The starting design was a nanobody (VHH) directed at an AsnC/Lrp ligand binding domain-containing transcription regulator from Planctomycetota. All structures and binding outcomes described here came from computational prediction, not from measurement.

Target sequence, possibly a single domain of the protein: MAVKAYILVDITTGVKTQEILDKLNSIAGVKTAEAVSGPHDIVVVVETADLKSLGNLVLSRVRTITGVTKTITCCCVQ

Starting nanobody sequence: QVQLQESGGGLVQPGGSLRLSCIASGRTSSILAMGWFRQVPGKERTFVSGIFWRLGIPYYVNSVKGRFTISRDRAKNTVYLQMNSLKPEDTAVYYCAADDNEDGELYWGQGTQVTVSS

This is the structural model for those sequences.
Amino acid sequence: MAVKAYILVDITTGVKTQEILDKLNSIAGVKTAEAVSGPHDIVVVVETADLKSLGNLVLSRVRTITGVTKTITCCCVQ
Amino acid sequence: QVQLQESGGGLVQPGGSLRLSCIASGRTSSILAMGWFRQVPGKERTFVSGIFWRLGIPYYVNSVKGRFTISRDRAKNTVYLQMNSLKPEDTAVYYCAADDNEDGELYWGQGTQVTVSS
């Protein structure tokens, strides 16, 4: 069952946001990654084949990017 | 806000098994997933395995699939890593991690040493 999620990402001060966006957009399963205004710095839209692929993406690919300090994962329910 | 305590590391021969445990305490109501990372001296900490906390769905890095099994016991706030068919390449400090989906933090334990050697 395919999974769609929004990942809210915060980044540390002093990093080049575009470099982080480029890394995020290179991840298989990421549809878009965009800098936003508001309480978070980047919103990432992901589509993965299943929940285990989503888990791997978050812990193995997103949270391991230098400069990413926080993530909040919002799985779509409809 | 989340405190993590690992146990179960040690010295084992190649082909042997170990079971790691990690007890979570503090504010655990918003944990999305728990898991394990490992670190070899001089290298970055790398992902090993995770489990969605409520659903119990496990996931693994390819190099440990079939050898490692992650599980959790929600009543005990504990995640386990059963490590079978251990290789010298698995030697590392293993860190428990908790992905808190309310504050967005990734919380860490203190680490437990696993050594696989003759």

Residues are numbered sequentially along each chain, without an antibody numbering scheme. The nanobody covered a helical surface and a neighbouring strand. Its framework residues Phe37 and Phe47 and its CDR2 residues Phe52, Ile57 and Tyr59 lay against the target's helical stretch from Leu51 to Ser60. CDR3 reached the target's Arg63 and followed the strand from Lys70 to Thr73.

## Mutant 1: G50S + Y59A

Both changes fell in CDR2, where Gly50 grazed the target's Leu59 and Tyr59 rested on the target's Lys52, Gly55, Asn56 and Leu59. The pair was expected to reduce affinity greatly, and no reliable complex emerged. Alanine probably left much of the helix uncovered, although crowding by serine could also have contributed.

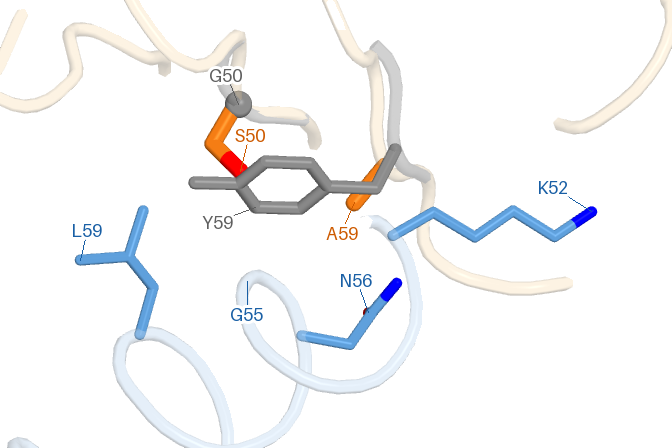
Y59A + G50S is laid onto the earlier pose near target Lys52, Gly55, Asn56 and Leu59, with old side chains gray, new ones orange and target residues blue. The close-ups each come from a single predicted structure, whose polar contacts are dashed; the text follows the consensus of the predictions, so the two can differ.

## Mutant 2: Y59L + D99S

This mutant replaced the same tyrosine along with CDR3's Asp99, which touched the target's Leu59 and formed a salt bridge with its Arg63. A large predicted loss followed, with no dependable placement. Leucine lacks a flat ring and serine lacks a charge, so either could have been responsible.

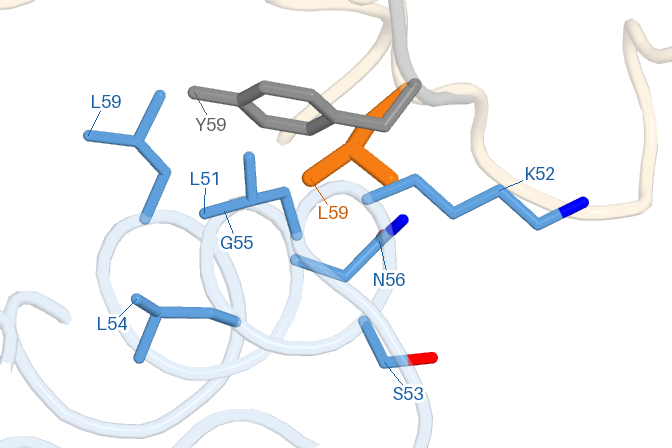
Y59L is overlaid on the earlier pose beside target Lys52, Gly55, Asn56 and Leu59.

## Mutant 3: L55F + G104T

Leu55 in CDR2 brushed the target's Leu51, while Gly104 in CDR3 hydrogen-bonded through its backbone to the target's Arg63 and to the backbone of Thr71. The mutant came out far behind in the prediction, its position uncertain. Threonine's branched side chain may have obstructed that close approach, but its effect was not separated from phenylalanine's.

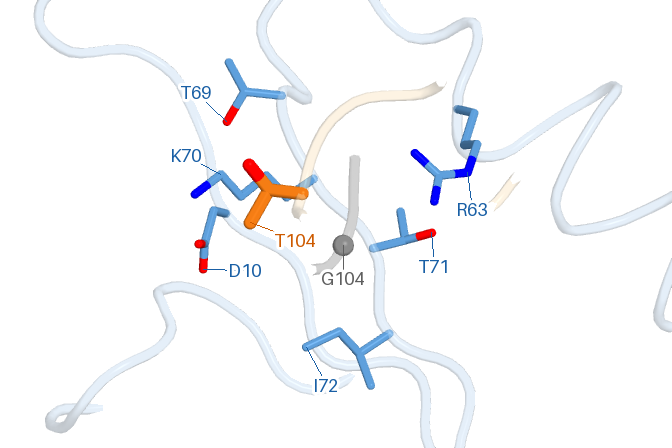
G104T is set on the earlier pose near target Arg63, Lys70 and Thr71.

## Mutant 4: A33S + F52M

Ala33 in CDR1 had no consistent contact, and Phe52 in CDR2 lay against the target's Leu51 and Gly55. The changes were predicted to be tolerated, with no clear gain, and were not kept.

Met52 covered the same residues, suggesting that a flexible hydrophobic chain could stand in for the ring, and Ser33 lightly touched the target's Gly55 and Leu59. The binder's Phe37 reached target Thr64, its Tyr59 hydrogen-bonded to the backbone of target Gly55, and its Asp99 packed against target Arg63. Meanwhile Ile57 lost contact with target Leu51, and Tyr59 with target Lys52.

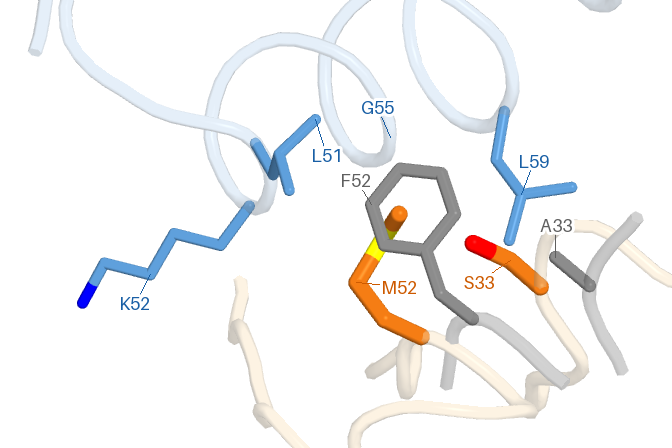
F52M + A33S is shown with target Leu51, Lys52, Gly55 and Leu59.

## Mutant 5: L32R + D100E

Leu32 in CDR1 skimmed the target's Thr73, and Asp100 in CDR3 made glancing contact with the target's Arg63 and Thr71. Replacing both was predicted to be very damaging and left the binding mode unresolved. Such light contacts did not explain the loss.

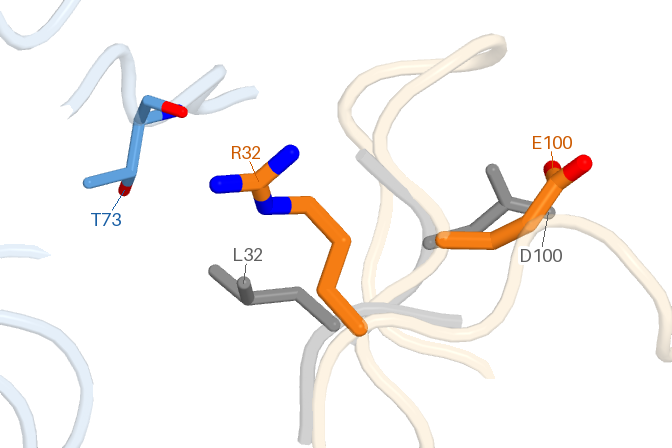
L32R + D100E is superimposed on the earlier pose near target Thr73.

## Mutant 6: L32F + N101Q

Leu32 changed again, now with CDR3's Asn101, which lay on the target's Ile72 and Thr73 and hydrogen-bonded to the Thr73 backbone. The prediction put this mutant far behind, without a trustworthy pose. Glutamine's extra carbon may have displaced the amide from its partner, though the new ring at position 32 was also a candidate.

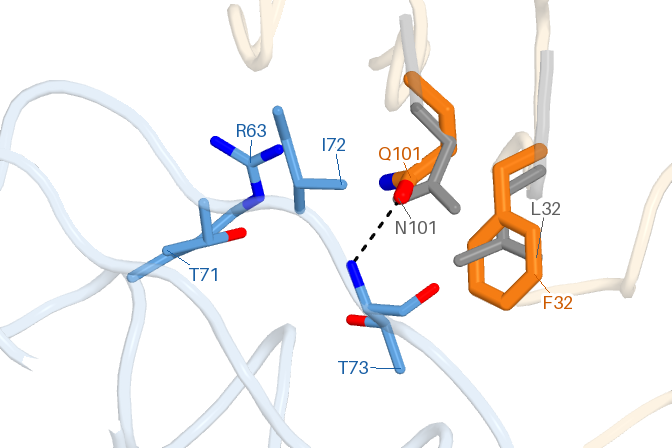
N101Q + L32F appears with target Arg63, Thr71, Ile72 and Thr73.

## Mutant 7: P58Q + N101I

Pro58 in CDR2, at the fringe of the target's Lys52, was exchanged together with the strand-binding Asn101. The result was a large predicted loss and no settled arrangement. An isoleucine side chain cannot hydrogen-bond, and removing proline might also have loosened CDR2.

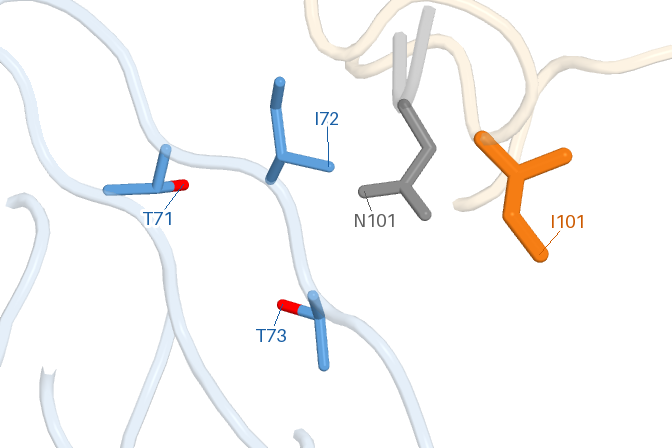
N101I is drawn beside target Thr71, Ile72 and Thr73.

## Mutant 8: L32R + L55I

The two binder leucines made only marginal contact, Leu32 with the target's Thr73 and Leu55 with its Leu51. Changing them was predicted to be highly harmful, and the nanobody could not be placed with confidence. Arg32 was shared with mutant 5, which cast suspicion on it without isolating it.

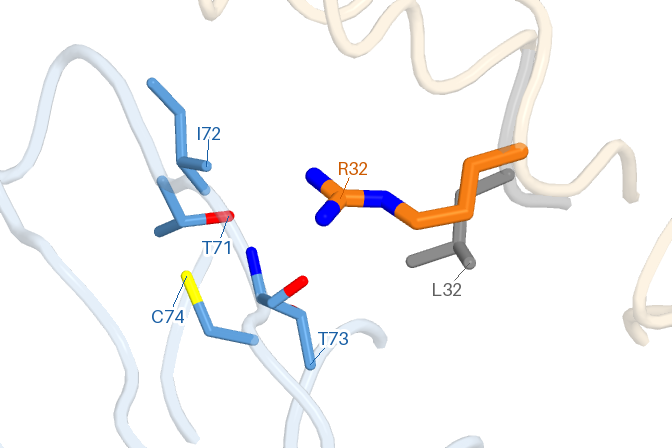
L32R is laid onto the earlier pose near the target stretch from Thr71 to Cys74.

## Mutant 9: G104S

This single change added a small side chain to the glycine whose backbone bonded to the target's Arg63 and Thr71. It was expected to reduce affinity sharply and gave no reliable pose. Here the loss belonged to position 104 alone. The site probably had no room for a side chain, or needed a backbone conformation that glycine adopts most easily.

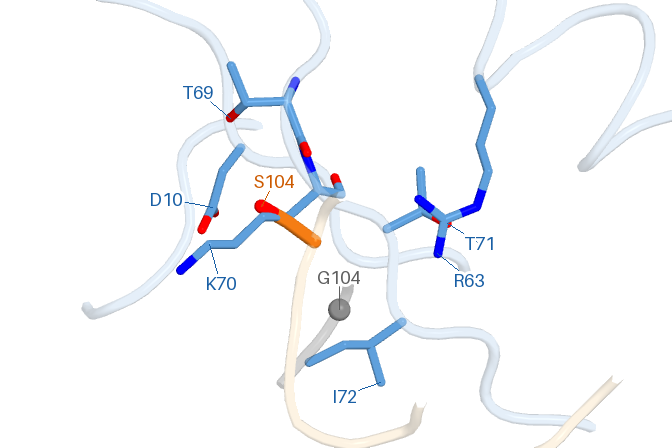
G104S is overlaid on the earlier pose near target Asp10, Arg63 and Thr71.

## Mutant 10: I57F + N101V

Ile57 in CDR2 sat against the target's Leu51 and Lys52, and Asn101 held the backbone of target Thr73. This mutant fell far behind in the prediction, with its orientation in doubt. Valine could not supply asparagine's hydrogen bond, and phenylalanine may have been too bulky beside the helix.

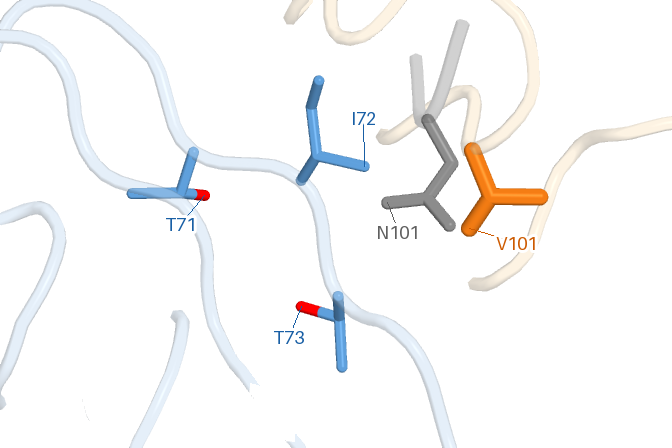
N101V is shown against target Thr71, Ile72 and Thr73.

## Mutant 11: D99R + L106F

Both CDR3 residues met the target's Arg63, Asp99 through its salt bridge and Leu106 through packing. The combination was predicted to be severely damaging, and no credible complex formed. Placing arginine opposite arginine plausibly turned attraction into repulsion, although the larger Phe106 could have added strain.

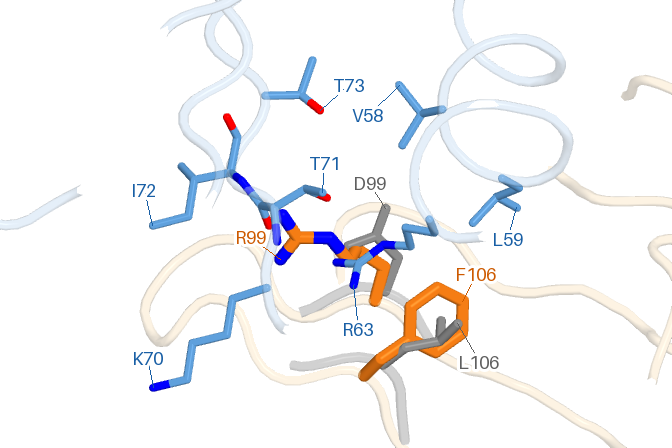
D99R + L106F is set on the earlier pose near target Leu59, Arg63 and Thr71.

## Mutant 12: G104A + L106S

These changes altered Gly104, bonded to the target's Arg63 and Thr71, and Leu106, which leaned on that same arginine. The predicted loss was large and the placement uncertain. As mutant 9 suggested, even a methyl group at position 104 may have been too much, while serine offered less packing surface than leucine.

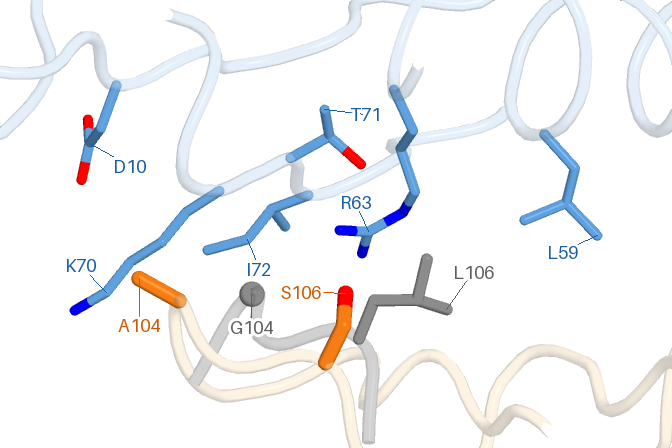
G104A + L106S is superimposed on the earlier pose near target Leu59, Arg63 and Thr71.

## Mutant 13: F52R + E105R

The binder's Phe52 covered the target's Leu51 and Gly55, while CDR3's Glu105 packed against target Lys70 and formed a salt bridge with it. The double change was expected to reduce affinity greatly and yielded no firm pose. A charge probably suited the nonpolar patch less well than methionine had, but the contribution of Arg105 was unknown.

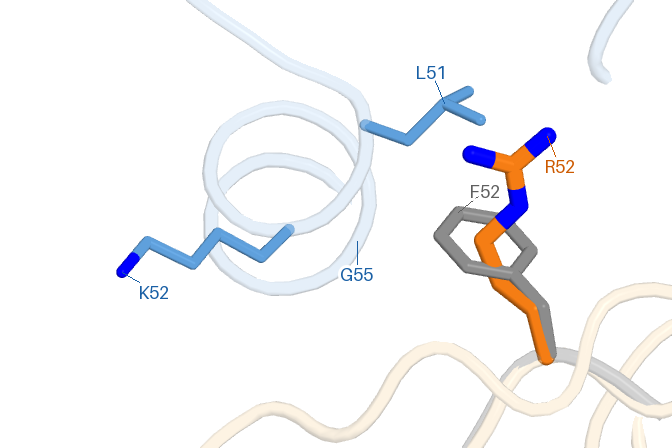
F52R is laid onto the earlier pose beside target Leu51, Lys52 and Gly55.

## Mutant 14: N101D + G104L

Both of the binder residues that hydrogen-bonded to the target's strand changed, Asn101 at Thr73 and Gly104 at Thr71. This was predicted to be very harmful, leaving no convincing complex. Leucine probably disturbed the glycine site, and aspartate lacks asparagine's side-chain hydrogen-bond donor.

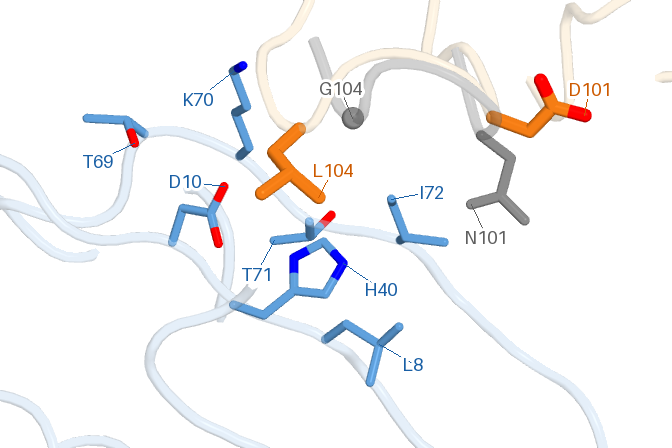
G104L + N101D is overlaid on the earlier pose near target Asp10, Lys70, Thr71 and Ile72.

## Mutant 15: Y59F + E105K

One change removed the hydroxyl from Tyr59, which spanned the target's Lys52, Gly55, Asn56 and Leu59. The other reversed the charge of Glu105, the partner of target Lys70. The mutant came out ahead in the prediction and replaced the starting design as the current lead.

Phe59 kept the same helix contacts, and Lys105 still packed against Lys70 without the salt bridge. Neither hydroxyl nor bridge therefore appeared essential, though this pair could not show which change helped. In hindsight, positive charge at position 105 seemed an unlikely sole cause of the loss in mutant 13.

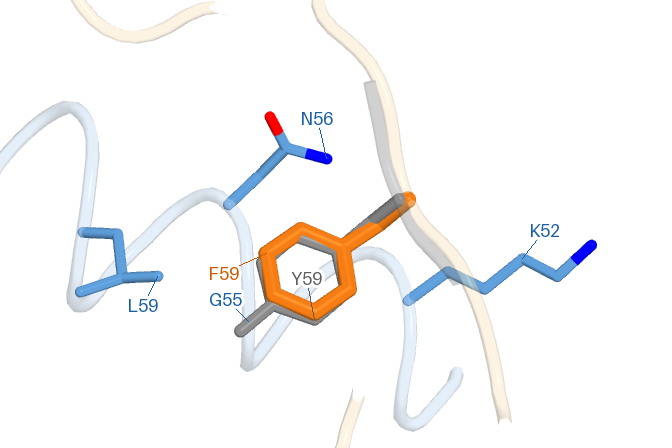
Y59F is shown with target Lys52, Gly55, Asn56 and Leu59.

## Mutant 16: A33T

In the current lead, CDR1's Ala33 lightly touched the target's Leu59. Threonine there was expected to enhance affinity, and it was carried forward. The contact stayed light, so it offered no clear explanation. Threonine may have filled space or steadied neighbouring loops a little better than alanine or the serine tried earlier.

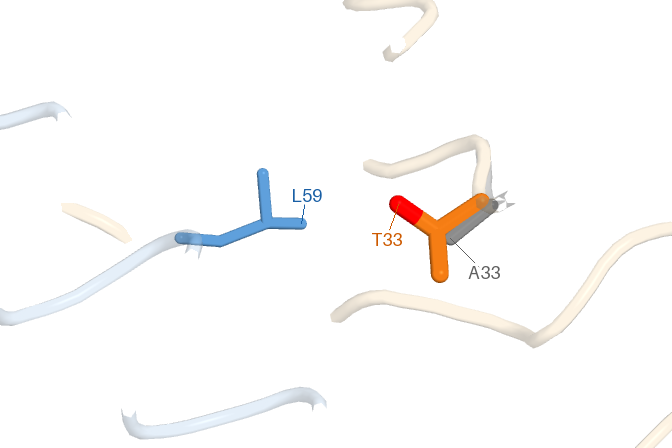
A33T is drawn next to target Leu59.

## Mutant 17: R54S + L55N

In the binder's CDR2, Arg54 had no lasting contact and Leu55 only brushed the target's Leu51. The pair was predicted to be advantageous, and both changes joined the current lead. Ser54 stayed clear of the target and Asn55 still just reached Leu51, so contacts did not account for the gain. Smaller polar residues may have suited this edge of the loop.

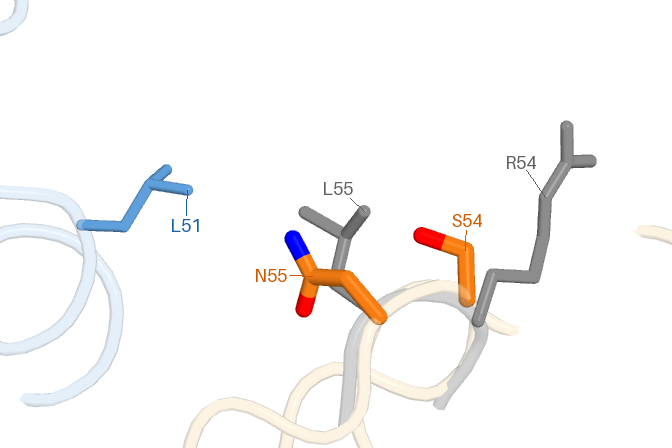
L55N + R54S appears near target Leu51.

## Mutant 18: F59Y

This change restored the hydroxyl to the binder's Phe59, whose ring lay on the target's Lys52, Gly55, Asn56 and Leu59. It brought a predicted loss, and the current lead kept phenylalanine. Tyrosine touched the same residues, but the backbone hydrogen bond from framework Tyr60 to target Asn56 disappeared. The hydroxyl may have shifted the local fit, which suggested that Y59F had contributed to the gain in mutant 15.

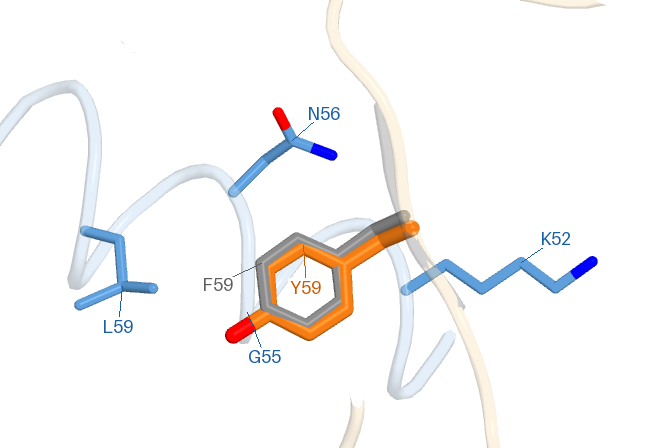
F59Y is shown beside target Lys52, Gly55, Asn56 and Leu59.

## The resulting design

The best design was mutant 17, carrying A33T + R54S + L55N + Y59F + E105K. It came out far ahead of the start in the prediction, with a confidently modelled interface.

Final nanobody sequence: QVQLQESGGGLVQPGGSLRLSCIASGRTSSILTMGWFRQVPGKERTFVSGIFWSNGIPFYVNSVKGRFTISRDRAKNTVYLQMNSLKPEDTAVYYCAADDNEDGKLYWGQGTQVTVSS

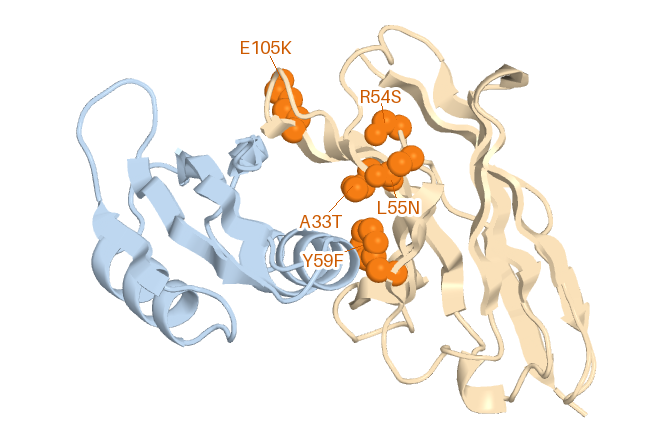
The whole final complex is shown with the target pale blue, the binder pale orange and the side chains that differ from the start as orange spheres.

## What the target wanted

On the target's helical surface, the predictions favored hydrophobic cover from the binder's Phe37, Phe47, Ile57 and positions 52 and 59. Position 59 did best with an aromatic ring, phenylalanine over tyrosine, while position 52 accepted phenylalanine or methionine. At the margins, they favored Thr33 and the small polar pair Ser54 and Asn55.

Around the target's Arg63 and strand, the favored designs kept an acidic Asp99, a hydrophobic Leu106, the amide of Asn101 and, most clearly, glycine at position 104. Position 105 could do without its salt bridge.

The predictions argued most directly against giving position 104 a side chain. They also cautioned against losing the ring at 59, placing a charge at 52, or replacing Leu32, Asp99, Asn101 or Leu106, although those warnings rested on paired changes.